Q: What is the target, and where does the binder sit?

A: It is a CBS domain-containing protein, possibly just one domain. A 73-residue minibinder lays its third and fourth helices across a patch of aromatic and charged side chains. All structures and binding effects here are computed, not measured.

Q: The target reads: MSSGKLVKDVMLGIFEYPHIPYWFTVEQAIKVVKASFIQTQKHTDPITILVFDEKYNLLGTVTIKDILKGIEPSFLKPPQKAQVPEEEQIGLAIVWDSLFTKESKKLAQRQISEIMVPAKYFVEPLDPVTKAAYLMIHHDLPVLPVIEDKKKFVGIVRIAEVFDAICEEIIKG

The starting binder reads: SEEEMRRFLEALPQIVELLKGYKPEDRERILAELRHHGPEEKVAIMVETLLDEGKREDAIRVLRMMIYYINQQ

This is the structural model for those sequences.
């Protein structure tokens, strides 16, 4: 049967996408994110980096939101029931001024593995792109690792390329 | 590309040292892959980040990961 594109047709290679080993600190991950995405302006949202062990087994992912959560001062972390409206809680000016303080610098010394989201989902090179779309939609994933033979990381597929491949058929008529 | 070549040349001594732990036939294959692809910008960024912090052994650890992956192809 005529089929759409396969994951291998749209995936990026391992050296085409930012990644770090699990033992990097959060601070080192920030430096990699800035050098790879922000300073180069080569990528749009969501910005995600991949975390590996020394054998290139994928362990998890880290978004810039995950990093910000990881360095957030403890007084902002739930659960804490607010006694006043949120804009008056703690004082907005104080919150903004102190969000990235000495405490955040200390939190940035933890290993990235302490704040990463463990990898649960993957696709294989010969999977149809529609499988990648299904997983991305149902698990709110901006990127999926591509795993060959259930263990070998061979690349990644991004939601933008999945969108392009699937929706091109729709507008083509 | 000029920046990628510069970063590759800066890492070359460490790569040579790491390759001493491989069999001669594996070294030639790994070098051929490195010449074809070069050090990717993403690996170079990791190595540079660590070297800027003076963490030479950690930078070598990253290069070992890269070489291991290339050798598994």
């Amino acid at each position: 049967m005529s089929s759409g594109k396969l994951v291998k047709d749209v995936m990026l290679g391992i050296f085409e996408y930012p990644h770090i080993p699990y033992w990097f600190t959060v601070e080192q991950a920030i430096k990699v994110v800035k050098a790879s995405f922000i300073q180069t302006q080569k990528h749009t949202d969501p910005i995600t980096i991949l975390v590996f062990d020394e054998k290139y087994n994928l362990l998890g992912t880290v978004t810039i939101k995950d990093i910000l959560k990881g360095i957030e001062p403890s007084f902002l972390k739930p659960p804490q029931k607010a006694q006043v409206p949120e804009e008056e809680q703690i004082g907005l000016a104080i919150v903004w001024d102190s969000l990235f303080t000495k405490e955040s610098k200390k939190l940035a010394q933890r290993q990235i593995s302490e704040i990463m989201v463990p990898a649960k989902y993957f696709v294989e090179p010969l999977d149809p792109v529609t499988k990648a779309a299904y997983l991305m939609i149902h698990h709110d994933l901006p990127v999926l690792p591509v795993i060959e033979d259930k263990k070998k990381f061979v690349g990644i597929v991004r939601i933008a390329e999945v969108f392009d491949a699937i929706c091109e058929e729709i507008i083509k008529g | 590309s000029e920046e990628e070549m510069r970063r590759f040349l800066e890492a070359l001594p460490q790569i040579v040292e790491l390759l001493k732990g491989y069999k001669p036939e594996d070294r030639e294959r790994i070098l051929a892959e490195l010449r074809h692809h070069g050090p990717e910008e993403k690996v170079a960024i990791m190595v540079e980040t660590l070297l800027d912090e003076g963490k030479r052994e950690d930078a070598i650890r990253v290069l070992r990961m890269m070489i291991y992956y290339i050798n598994q192809q």

What does Ile45Leu do in binder helix 3, where isoleucine touches target Val32, Ala35 and Ser36?

A: Predicted binding is about the same, so the start remains our reference, the design each candidate is built on and compared with. Leucine meets target Ser36 and Gln39, apparently a fair exchange.

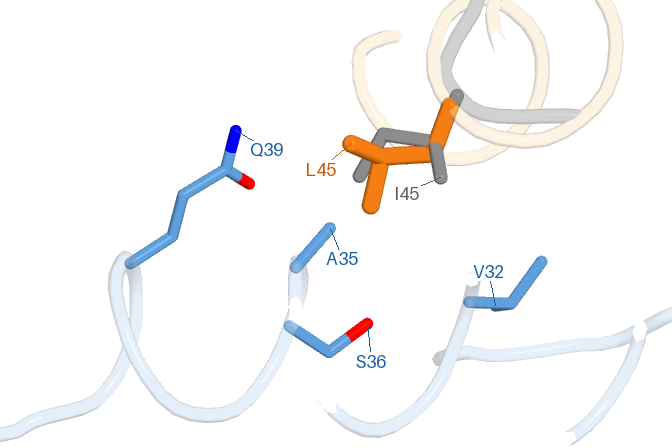
Ile45Leu near target Val32, Ala35, Ser36 and Gln39, with the old side chain gray, the new orange and target residues blue. The close-ups each come from a single predicted structure, whose polar contacts are dashed; the text counts only contacts that most of the models share.

Q: What about Glu53Asp, Lys55His and Asp58Phe? Glu53 bonds with target Gln28 and Lys31, loop residue Lys55 grazes target Gln28, and Asp58 touches target Trp23.

A: This candidate is predicted to bind far more weakly. No reliable placement emerges; shortening Glu53 may contribute, but no change is isolated.

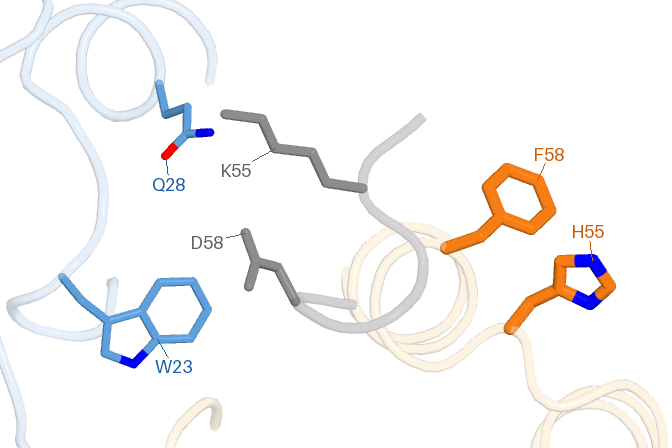
Asp58Phe and Lys55His overlaid on the reference pose, beside target Trp23 and Gln28.

Q: And Met66Ala, where helix 4 rests on target Phe15?

A: Expected binding hardly moves. Alanine still reaches that ring, so a long side chain seems unnecessary.

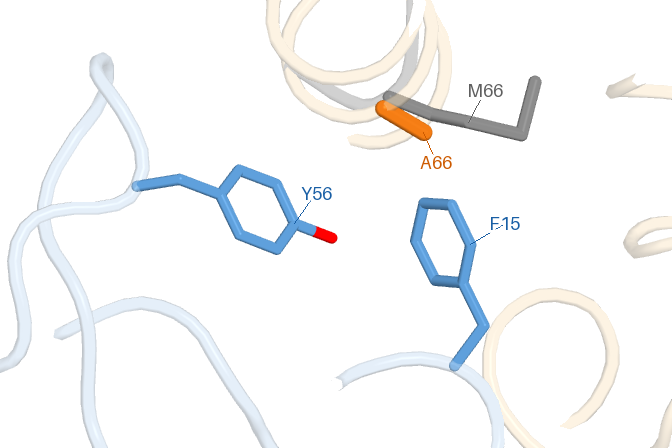
Met66Ala with target Phe15 and Tyr56.

Q: Arg61, in helix 4, lies against target Trp23 and forms a salt bridge with target Glu54. How does Arg61Tyr fare?

A: It is computed to be highly unfavorable. Tyrosine touches both and hydrogen-bonds to the glutamate, but probably cannot replace the charge pairing.

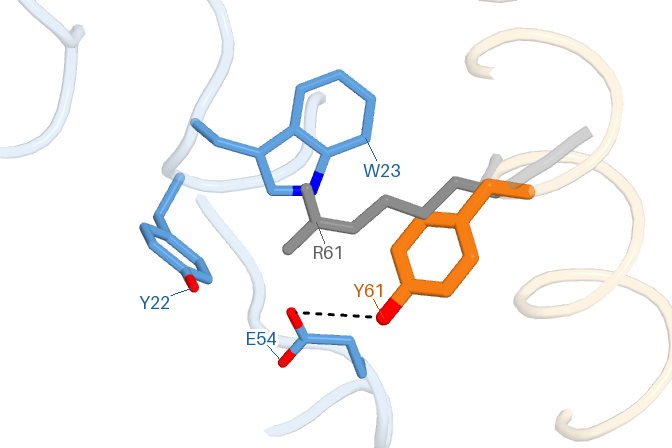
Arg61Tyr beside target Trp23 and Glu54.

Q: Suppose Arg61Ile comes with Asp58Glu and Ile70Val, where Asp58 touches target Trp23 and Ile70 target Phe15?

A: That is expected to be a weaker binder. Positions 58 and 70 keep their partners, while Ile61 only skims the tryptophan and lacks the salt bridge, a plausible cause.

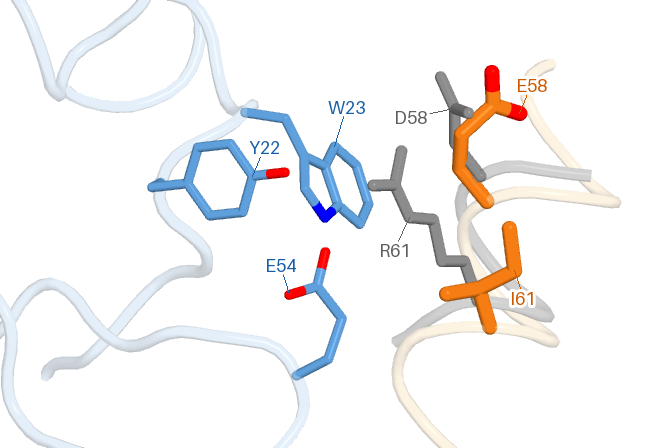
Arg61Ile and Asp58Glu near target Trp23 and Glu54.

Q: What of Glu40Lys, Glu41Arg and Lys42Ala in helix 3? The originals respectively touch target Phe15, graze target Thr40 and lie along target Glu16, Tyr17 and Pro18.

A: The candidate is predicted to bind much more weakly. It sits differently, with Lys40 reaching target Tyr22, Trp23 and Glu54. The reversed charges may favor this rearrangement.

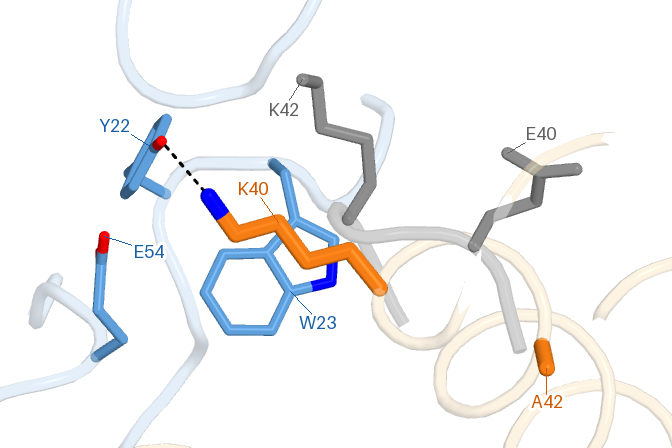
Glu40Lys and Lys42Ala, with the old binder overlaid on the new pose near target Tyr22, Trp23 and Glu54.

Q: Leu50, in helix 3, nestles against target Trp23 and Phe24. What happens with Leu50Trp?

A: It is expected to be a far weaker binder. Its placement becomes uncertain, perhaps because the bulky indole cannot fit against those rings.

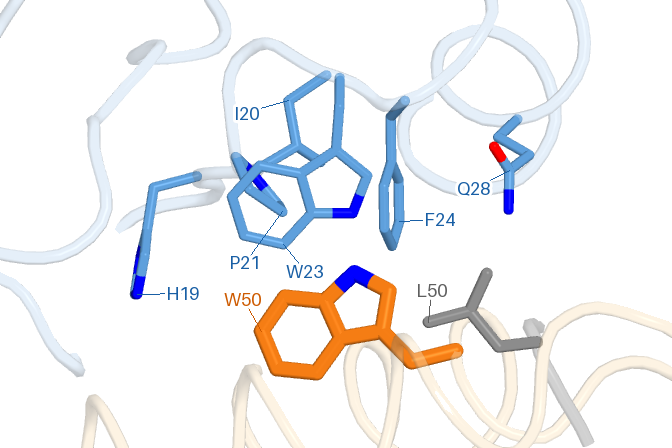
Leu50Trp with target Trp23, Phe24 and their neighbors.

Q: How about Arg61Met, replacing the arginine that meets target Trp23 and Glu54?

A: The change is computed to be unfavorable. Methionine keeps the tryptophan contact without the salt bridge, suggesting that packing alone is insufficient.

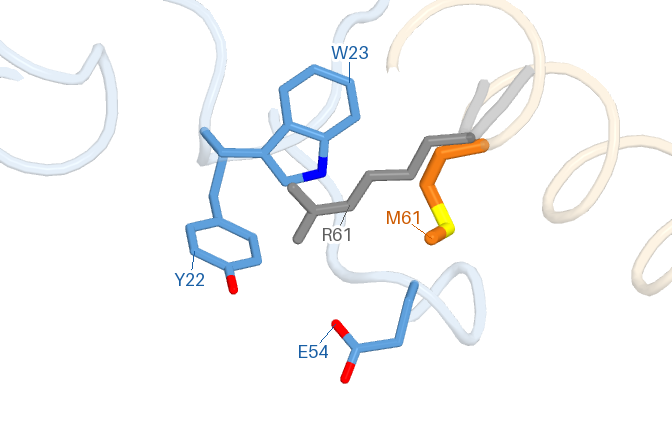
Arg61Met beside target Trp23 and Glu54.

Q: And Lys42Trp, Met46Asn and Leu50Tyr? Lys42 lines target Glu16 through Pro18, Met46 touches target His19, Ile20 and Phe24, and Leu50 meets target Trp23 and Phe24.

A: This combination is predicted to bind far more weakly. Trp42 finds contacts, but Asn46 only brushes target Phe24 and Tyr50 has no stable partner. Lost hydrophobic packing is a likely reason.

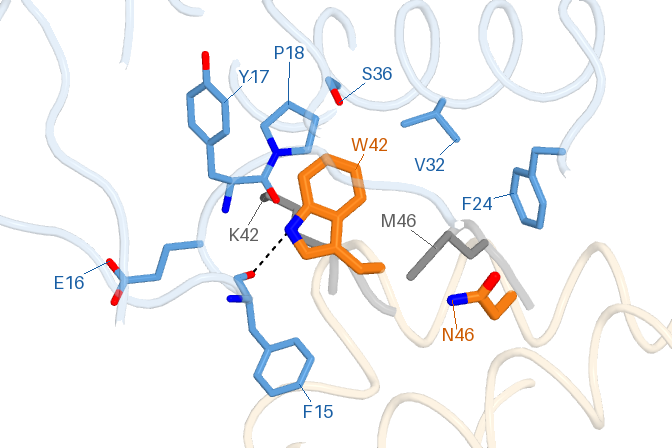
Lys42Trp and Met46Asn near target Tyr17, Pro18, Phe24 and Val32.

Q: Met65, in helix 4, contacts target Pro21, Glu54 and Tyr56. What does Met65Lys do?

A: Computed binding stays about level. Lysine retains only the glutamate contact; new contacts from binder Met5 and Pro39 to target Phe15 may compensate.

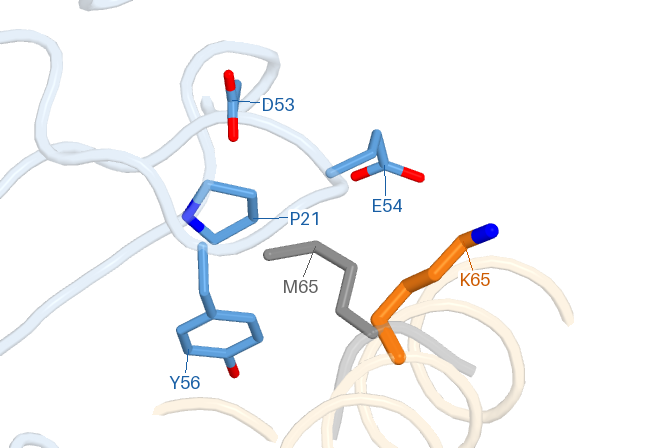
Met65Lys with target Pro21, Glu54 and Tyr56.

Q: What about Met66Ala, Ile70Arg and Gln72Ser in helix 4? Met66 and Ile70 touch target Phe15, and Gln72 grazes target Lys152.

A: This candidate is predicted to bind more tightly and becomes the reference, carrying all three changes forward. Ala66 stays on target Phe15, binder Met5 joins it, Arg70 has no lasting contact, and Ser72 remains marginal. These contacts do not clearly explain the gain.

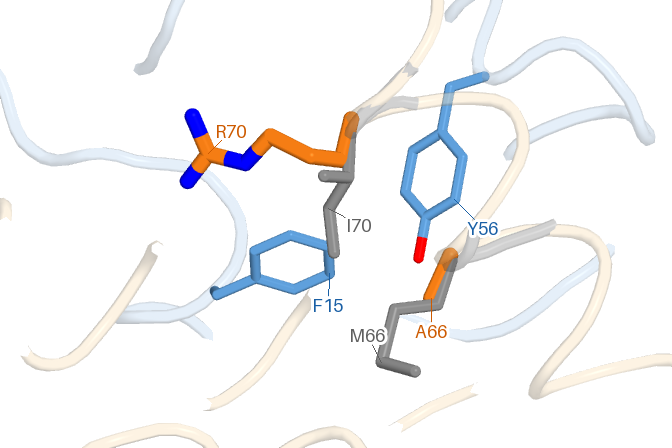
Met66Ala and Ile70Arg near target Phe15 and Tyr56.

Q: And Lys55Ile, Asp58Glu and Ala66Ser? The old residues respectively brush target Gln28, touch target Trp23 and rest on target Phe15.

A: Together they are computed to be strongly unfavorable. With no dependable pose, contacts cannot say which matters.

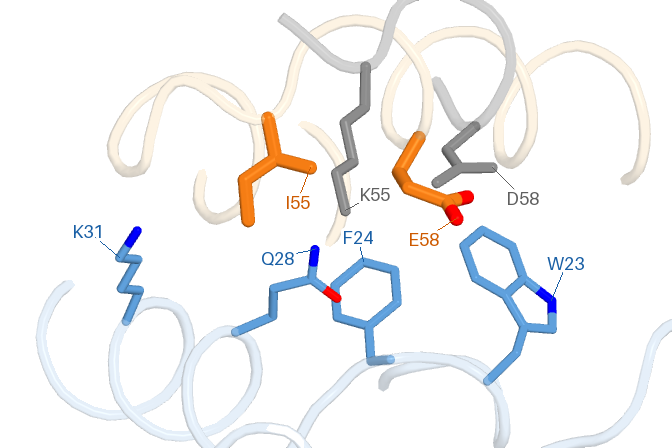
Asp58Glu and Lys55Ile overlaid on the reference pose, near target Trp23 and Gln28.

Q: Arg61 still engages target Trp23 and Glu54. How does Arg61Ala compare?

A: It is expected to be a weaker binder. Alanine scarcely reaches the tryptophan and cannot pair with the glutamate, again suggesting that the salt bridge matters.

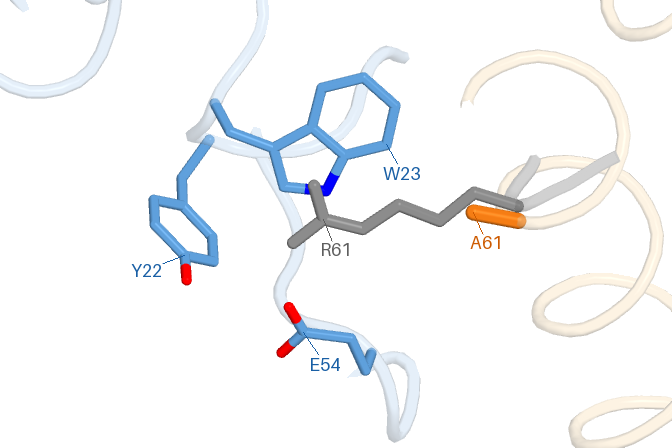
Arg61Ala beside target Trp23 and Glu54.

Q: What if Ala66Met restores methionine where alanine touches target Phe15?

A: Predicted binding is essentially unchanged, so alanine stays. Methionine adds target Tyr56 as a partner, but contacts lost by binder Val43 and Met46 may offset that.

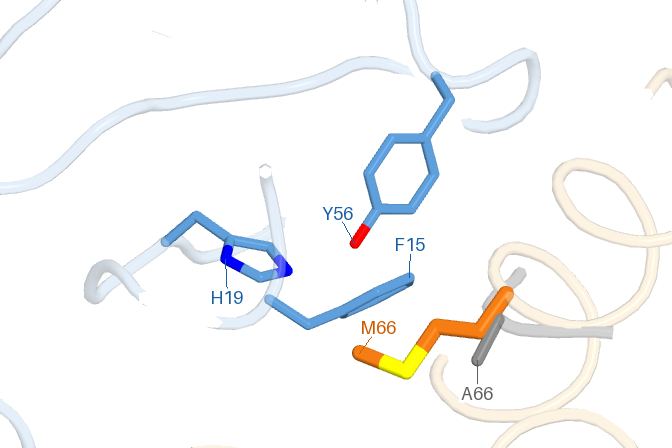
Ala66Met with target Phe15, His19 and Tyr56.

Q: Glu40, in helix 3, also leans on target Phe15. What about Glu40Gly?

A: The candidate is expected to be a stronger binder and becomes the reference. Glycine has no persistent contact, but binder Phe8 now reaches target Phe15, and Ile45 regains target Ser36. Removing the glutamate may let helix 1 settle against the ring.

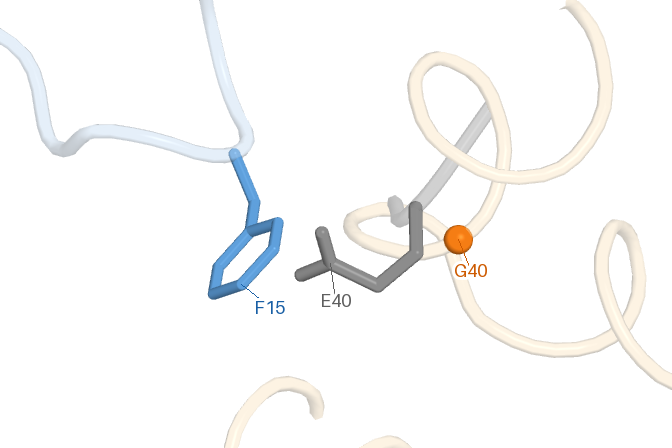
Glu40Gly beside target Phe15.

Q: How does Thr49Ile fare in helix 3, where threonine meets target Gln28 and Lys31?

A: It is computed to be roughly neutral. Isoleucine touches target Lys31 and Val32, seemingly trading one partner for another.

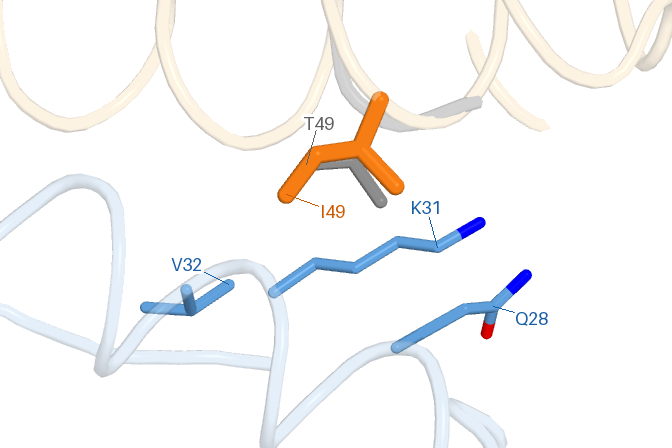
Thr49Ile with target Gln28, Lys31 and Val32.

Q: And Lys42Thr, replacing the lysine along target Glu16, Tyr17 and Pro18?

A: Expected binding is similar, and the reference stands. Threonine touches target Phe15 and Tyr17 and hydrogen-bonds to the former's backbone, perhaps balancing its shorter reach.

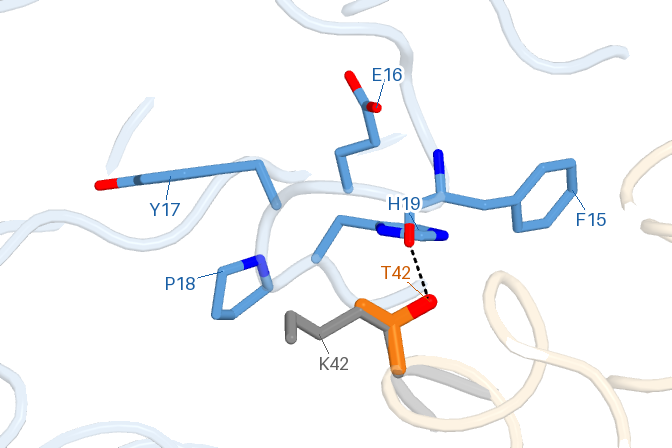
Lys42Thr near target Phe15 through His19.

Q: What of Lys42Asn, Arg61Gly and Tyr69Met? Lys42 lines that same stretch, Arg61 engages target Trp23 and Glu54, and Tyr69 touches target Ile14, Phe15 and Tyr56.

A: The candidate is predicted to bind more weakly. Asn42 hydrogen-bonds to the backbone of target Phe15, and Met69 keeps tyrosine's partners. Gly61 loses its contacts, making it the likeliest cause, though not an isolated one.

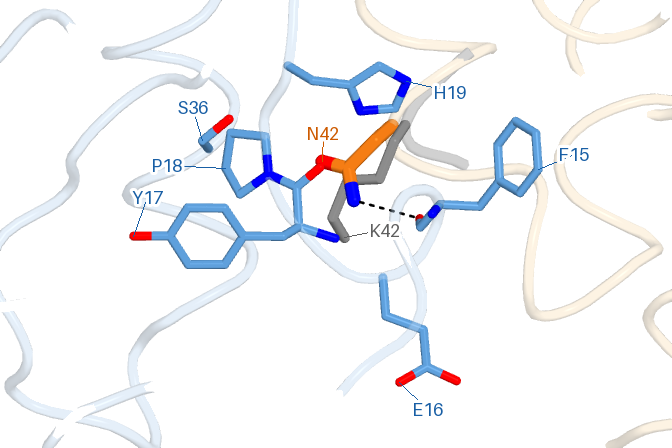
Lys42Asn near target Phe15, Tyr17 and Pro18.

Q: Which design comes out best overall?

A: The one carrying Glu40Gly, Met66Ala, Ile70Arg and Gln72Ser. It is predicted to bind far more tightly than the start, with a confidently modelled interface.

Its sequence is: SEEEMRRFLEALPQIVELLKGYKPEDRERILAELRHHGPGEKVAIMVETLLDEGKREDAIRVLRMAIYYRNSQ

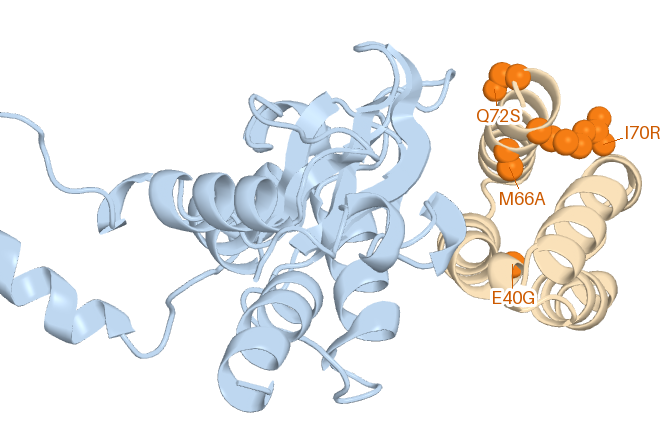
The whole final complex, with the target pale blue, the binder pale orange and side chains that differ from the start as orange spheres.

Q: So what does this target want from a binder?

A: The predictions favor a hydrophobic center, with binder Met46, Leu50 and Val62 against target Phe24 and its neighbors. Beside it, they favor Arg61, which both lies on target Trp23 and pairs with target Glu54. Binder Glu53 supplies polar contacts to target Gln28 and Lys31, though its own contribution is untested.

Around target Phe15, they favor glycine at binder position 40 and a largely nonpolar rim of Met5, Phe8, Leu9, Val43, Ala66 and Tyr69. Binder positions 42, 45, 49, 65 and 66 each tolerate an alternative. The predictions argue against replacing Arg61, putting a large aromatic at 50, or making 40 and 41 positive while removing Lys42.